Scientist: The site features a tryptophan just ahead of the target's CIPC motif. The target is a thioredoxin family protein from Bacteroidota, possibly a single domain of it, and the binder is a nanobody, numbered sequentially along its chain rather than by an antibody scheme.

The target sequence: MRYFIPLLLGVVLCMSAAWRTDFAQAKTDAAKQHKYIILKFSGSDWCIPCIRMKKKIFDQEVFQQYAKEKLILVNADFPRQKKNMPAEDVIKANDALAEQYNKSGHFPLTLLLDAEGKILKTWDGYKDMTPEEFVKEIKGVLHE

The starting nanobody: EVQLVESGGGLVQAGGSLRLSCVASGITFKRVHMAWYRQPPGNERDWVATIMAGFIGYADSVKGRFTVSRDNAKNTLYLQMNSLEPEDTATYYCWDIIRKIWGQGTLVTVSS

Predicted starting complex, target first:
Amino acid sequence: MRYFIPLLLGVVLCMSAAWRTDFAQAKTDAAKQHKYIILKFSGSDWCIPCIRMKKKIFDQEVFQQYAKEKLILVNADFPRQKKNMPAEDVIKANDALAEQYNKSGHFPLTLLLDAEGKILKTWDGYKDMTPEEFVKEIKGVLHE
Amino acid sequence: EVQLVESGGGLVQAGGSLRLSCVASGITFKRVHMAWYRQPPGNERDWVATIMAGFIGYADSVKGRFTVSRDNAKNTLYLQMNSLEPEDTATYYCWDIIRKIWGQGTLVTVSS
């Protein structure tokens, strides 16, 4: 007897909460899914504190698990190198977000917004904090 | 290594105009992420204007009166200040957002 049961090696793609660029659609999705928005302003190819905050908070499992359940993530990136520029419509959208939320050009700047884009909390710069502390601050603002 | 030098400050009567320059040396970048700040006597530094990519932002107190521009070939940032008021009296600084470097400042005094 020959068994032809193919061993399916299930590749589990670990889907982290994705950082998006379309803020208008992110607001629509946040309203439909009853989620809040994290909008961050980053300089991906020059801002050392932005890179550290991504590594120490946003990439960590504690934040990612919370984000999957409660948050829509939007990244407004302002690179300096021409090769790292996003499409022109994304550049214009990021400029509009900076006009509305980051006129002075602080980096990093992280905002907690409701689905209408109202600011609930601001983190200006990066302070040494754990992903658990960051999530706790969000929960405090949201009365969770 | 990288230095910012402001110039063009001075004494001007209310309603007058000044143009400030910020010359950057040691910069090799194609894009400029810079700002103007000011420090009134006895006060903290206040944000004035920011230039990034194609975006220019202004503080509400200066919008319509002040204009930021740049000359990339000269590595120079400008602040055109029109309709000056005594409240605009301050030391004006340029700020490199990427490198977090201040210039030494240039004093603007607006007399009534």

How do they meet?

Colleague: All the structures and binding outcomes here come from computation, and none is measured. That tryptophan, the target's W46, lies against the binder's H33 in CDR1 and I97 and I98 in CDR3. CDR2 reaches the target's D95 to E99 helix and the loop after it, while framework W47 rests on the target's K103 and S104. Each step edits the incumbent, the best design so far, and is compared with it.

Scientist: What does F55T in CDR2 do?

Colleague: The modelled interaction gets much weaker. The binder's F55 lies across the target's D95, A98, E99 and K103, and with threonine no reliable pose emerges. Losing that broad ring surface may contribute, but there are no new contacts to inspect.

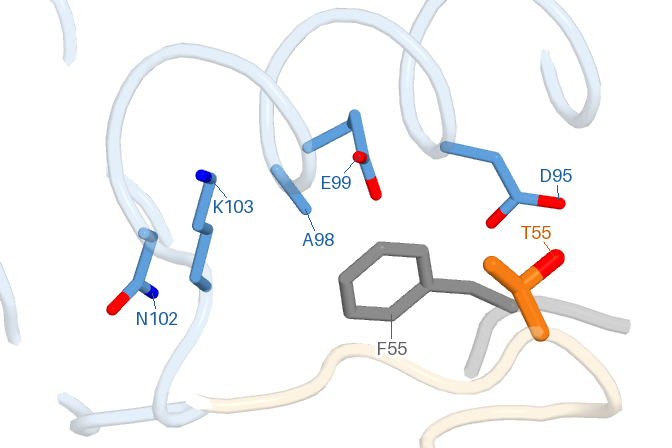
F55T laid onto the earlier pose near target D95, A98, E99 and K103, with the old side chain gray, the new one orange and target residues blue. Throughout, dashed lines are the polar contacts of just the one model drawn; the discussion ignores those that don't recur across predictions.

Scientist: And F55E?

Colleague: Again the modelled interaction is far weaker, and the binder has no dependable placement. Glutamate would bring a negative charge toward the target's acidic D95 and E99, so repulsion is plausible for this particular replacement.

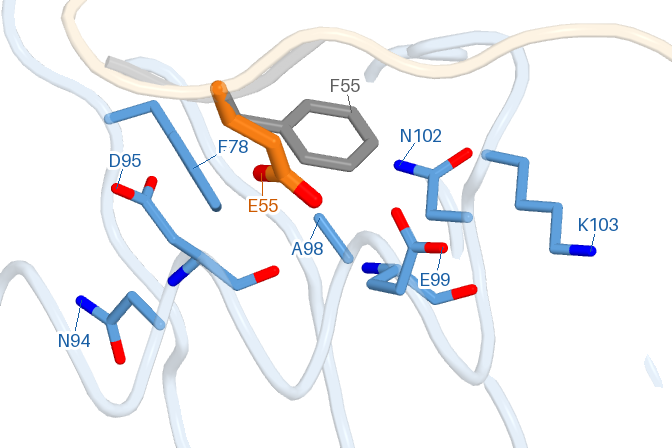
F55E laid onto the earlier pose, beside target D95, A98, E99 and K103.

Scientist: What about F55H/I56T, both in CDR2?

Colleague: The pair weakens the modelled interaction sharply. Histidine offers a smaller, more polar ring than F55, while I56 has no consistent target contact to lose. The pose becomes uncertain, and the effects of the edits cannot be separated.

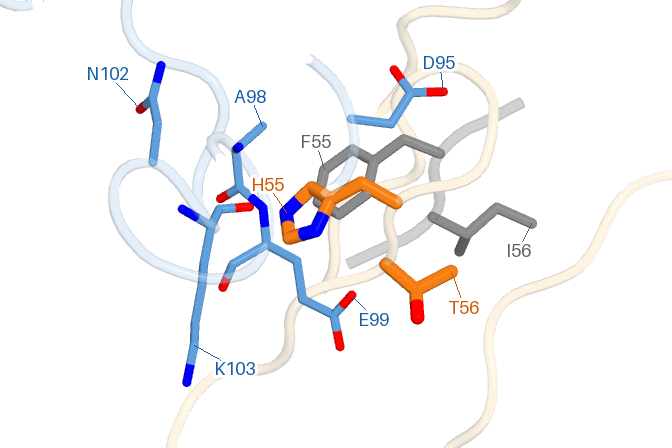
F55H/I56T, with target D95, A98, E99, N102 and K103.

Scientist: How does T50A/F55L fare, in the same loop?

Colleague: Its modelled interaction is much weaker too. The binder's T50 touches the target's S104 and hydrogen bonds to its backbone, and alanine has no hydroxyl for that. Leucine keeps position 55 hydrophobic but changes its shape. With no trustworthy pose, either edit could be responsible.

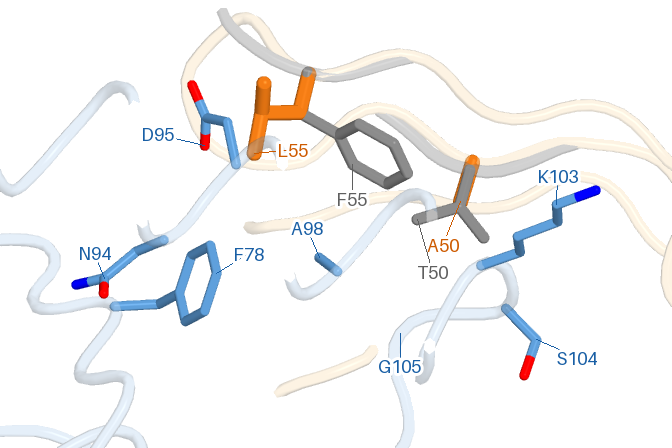
T50A/F55L laid onto the earlier pose, near target D95, A98, K103 and S104.

Scientist: What comes of Y58E, at the end of CDR2?

Colleague: The modelled interaction stays about the same. Tyrosine and glutamate both just graze the target's K103, apparently too loosely for the opposite charge to help. Elsewhere, the binder's M52 trades the target's G105 for F78. The starting design remains the incumbent.

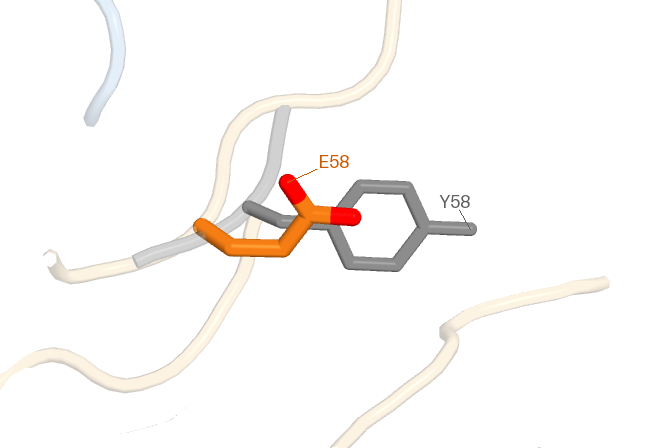
Y58E, with no target residue near enough to be drawn.

Scientist: And R31Y/I98S, in CDR1 and CDR3?

Colleague: The modelled interaction gets stronger, and this becomes the incumbent. Where R31 touches only the target's M85, Y31 also lies against K82. S98 keeps isoleucine's contact with the target's W46 and replaces packing on R80 with a hydrogen bond. The binder's H33 gains a hydrogen bond to the target's P79 backbone, its R99 settles against R80, and its M52 shifts from G105 to F78.

Scientist: Why might that chemistry suit the site?

Colleague: Tyrosine removes a positive charge near the target's R80 and K82 and offers a flat face to long side chains. Serine is small and can accept a hydrogen bond from arginine. Both are plausible gains, but this step cannot divide the credit.

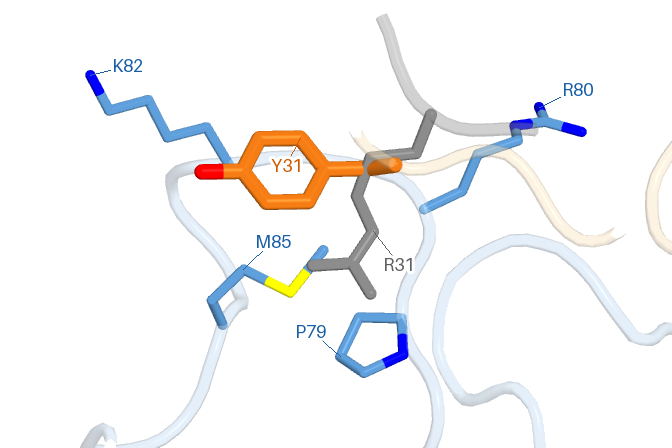
R31Y, with target P79, R80, K82 and M85.

Scientist: What happens with H33W/G54L, in CDR1 and CDR2?

Colleague: The modelled interaction weakens. In the incumbent, H33 hydrogen bonds to the backbone of the target's F78 and P79. W33 leans on F78, P79 and R80 but makes neither bond. L54 keeps glycine's backbone hydrogen bond to the target's D95 and adds contact with K92, and the binder's F55 backbone also bonds to D95. The lost histidine bonds may outweigh these gains, though both edits are suspects.

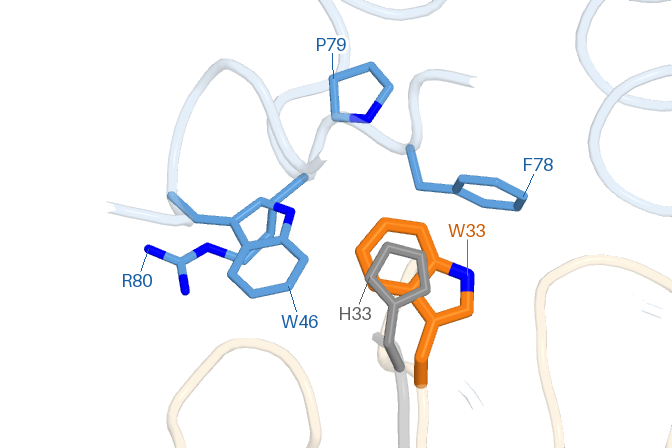
H33W, with target W46, F78, P79 and R80.

Scientist: What does M52Y do in CDR2?

Colleague: It makes the modelled interaction weaker. The binder's M52 sits against the target's F78 and F107. Tyrosine keeps those, adds A98 and G105, and hydrogen bonds to N102 and the backbone of N102 and G105. The binder's H33 also picks up the target's W46. These richer contacts do not explain the loss; perhaps flexible methionine fits with less strain.

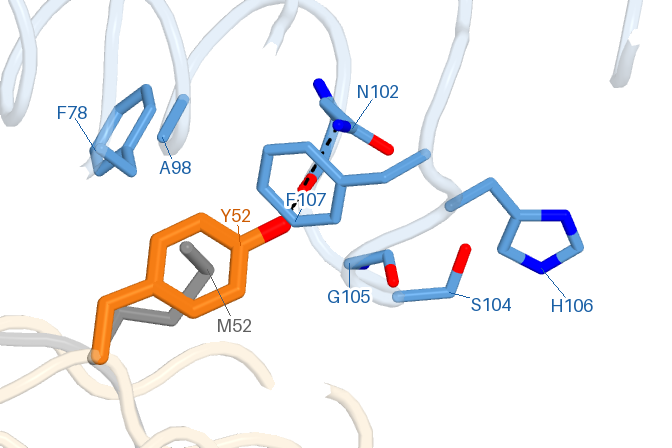
M52Y, among target F78, A98, N102, G105 and F107.

Scientist: And H33I/S98L together?

Colleague: The modelled interaction becomes far weaker, with no convincing pose. Neither hydrophobic side chain can supply the hydrogen bonds it replaces, from the binder's H33 to the target's F78 and P79 backbone and from its S98 to R80. Either loss could matter.

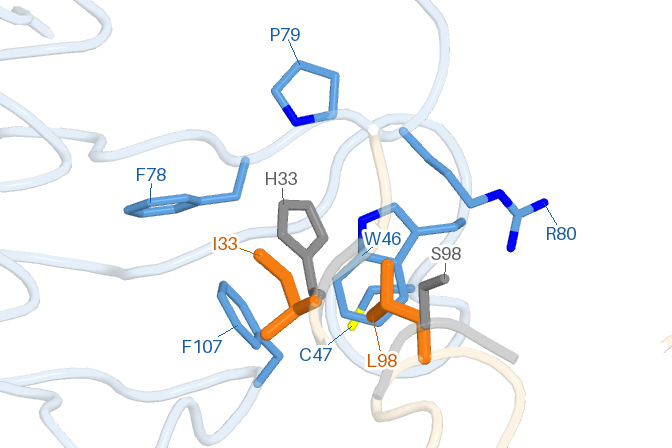
H33I/S98L laid onto the earlier pose, near target W46, F78, P79 and R80.

Scientist: How about S98R alone?

Colleague: That greatly weakens the modelled interaction and leaves the pose unresolved. A small partner for the target's W46 and R80 gives way to a long, positive side chain, next to the binder's own R99. Crowding and repulsion from R80 are both reasonable inferences.

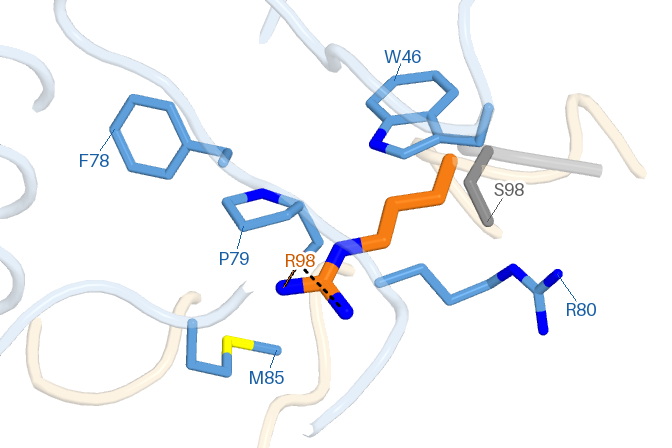
S98R, with target W46, F78, P79, R80 and M85.

Scientist: What is the result of F55A?

Colleague: A stronger modelled interaction, and a new incumbent. A55 touches only the target's D95, giving up A98, E99 and K103. However, the binder's I56 now makes a backbone hydrogen bond to the target's E99, its M52 regains G105, and its Y31 reaches R80.

Scientist: How does that square with the other replacements there?

Colleague: Lost ring surface cannot be the whole explanation for them. Alanine may be small enough to let CDR2 settle against the helix, whereas intermediate side chains might neither allow that nor match phenylalanine's packing. Those variants also lack R31Y/I98S, so the comparison is imperfect.

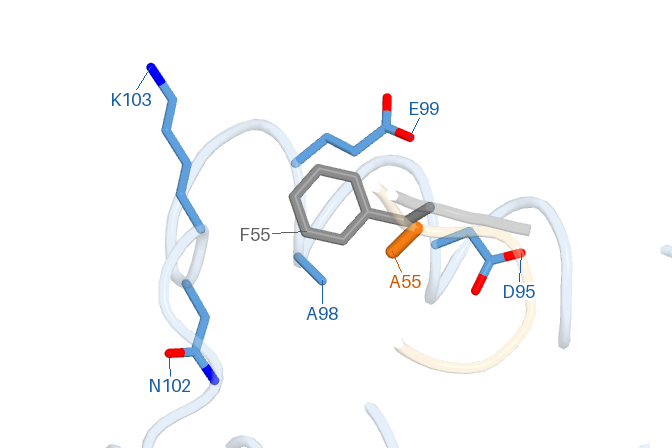
F55A, with target D95, A98, E99, N102 and K103.

Scientist: What about S98I, which restores the starting residue?

Colleague: The modelled interaction gets much weaker, and no clear pose is found. Isoleucine cannot make serine's hydrogen bond to the target's R80, and it adds bulk beside W46. The starting design accommodates it, so the dependence on serine seems tied to the incumbent's other edits.

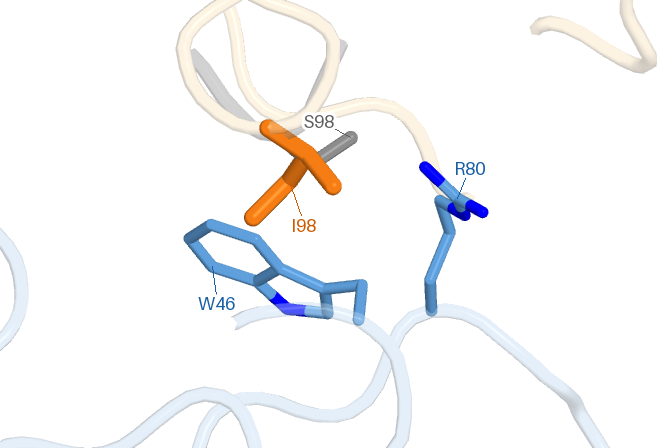
S98I laid onto the earlier pose, beside target W46 and R80.

Scientist: And S98M?

Colleague: Here too the modelled interaction is far weaker. M98 rests on the target's W46 and R80, but the hydrogen bond to R80 is gone. The binder's H33 also loses its bond to the target's P79 backbone, and its R99 no longer lies against R80. This suggests that a small polar residue at 98 helps its neighbours seat as well.

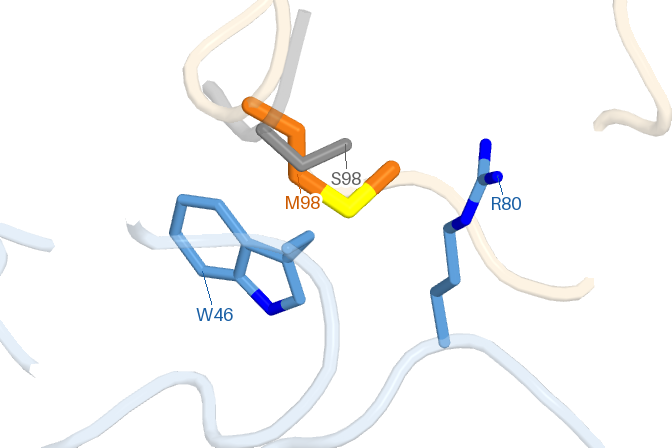
S98M, with target W46 and R80.

Scientist: What does G54A do by itself?

Colleague: It weakens the modelled interaction. The backbone hydrogen bond to the target's D95 survives, so the contacts offer no explanation. Glycine may permit a turn shape that side chains disfavor, which would also fit the earlier variant carrying leucine here.

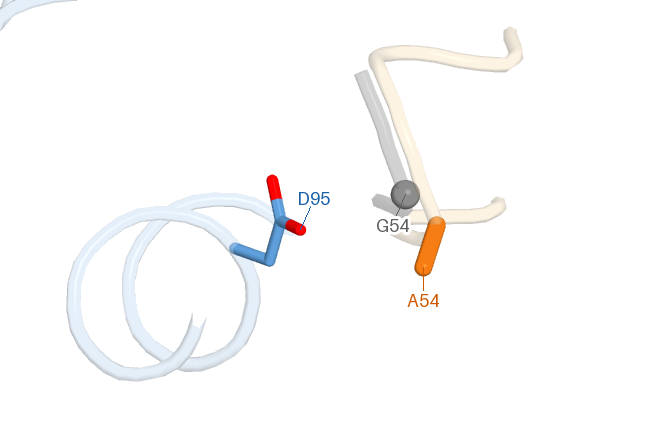
G54A, beside target D95.

Scientist: How does V32A in CDR1 fare?

Colleague: The modelled interaction strengthens, making this the incumbent. Neither valine nor alanine holds a lasting contact with the target, so the contacts do not account for the gain. An indirect effect on how the binder's Y31 and H33 are presented is possible.

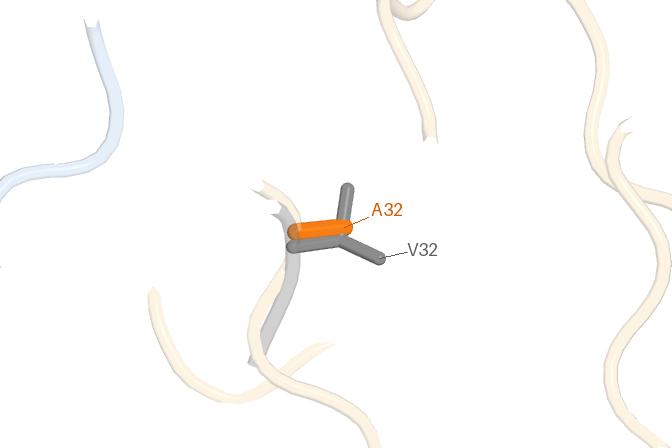
V32A, with no target residue close enough to be shown.

Scientist: And H33F?

Colleague: The modelled interaction gets weaker. F33 keeps contact with the target's W46 and F78 and touches P79, but it cannot hydrogen bond to the F78 and P79 backbone. The binder's M52 also loses the target's F78. Histidine's ring nitrogens appear to matter, consistent with the tryptophan and isoleucine variants.

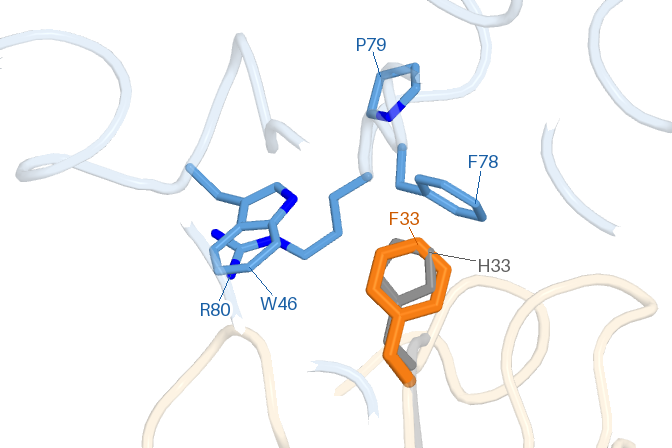
H33F, with target W46, F78, P79 and R80.

Scientist: Which design is best overall?

Colleague: The one carrying R31Y/V32A/F55A/I98S. Its modelled interaction is much stronger than the starting design's, and its interface is predicted with confidence.

Its sequence: EVQLVESGGGLVQAGGSLRLSCVASGITFKYAHMAWYRQPPGNERDWVATIMAGAIGYADSVKGRFTVSRDNAKNTLYLQMNSLEPEDTATYYCWDISRKIWGQGTLVTVSS

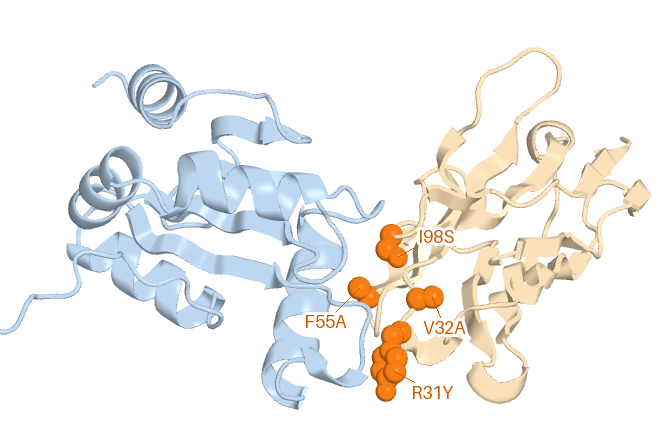
The whole final complex, with the target pale blue, the binder pale orange and side chains that differ from the start as orange spheres.

Scientist: So what does this target want from a binder?

Colleague: Around the target's W46 and F78 to R80 loop, the predictions favor compact polar partners: histidine at binder position 33 for the backbone, and serine at 98 for R80. The favored design also lays Y31 against the target's R80, K82 and M85, with alanine at 32, although tyrosine's own contribution is never isolated.

Flexible M52 and hydrophobic I97 cover the target's F107, with M52 also meeting F78 and G105. The binder's W47 and T50 hold the K103 and S104 loop, though neither is tested alone. At the target's D95 and E99, the predictions favor glycine at 54 and alanine at 55, with hydrogen bonds coming from the CDR2 backbone.

They disfavor larger hydrophobic or positive residues at 98, loss of histidine's hydrogen bonds at 33, tyrosine at 52, a side chain at 54, and threonine or glutamate at 55. Extra contacts alone are a poor guide here, since several variants add them while the modelled interaction gets weaker.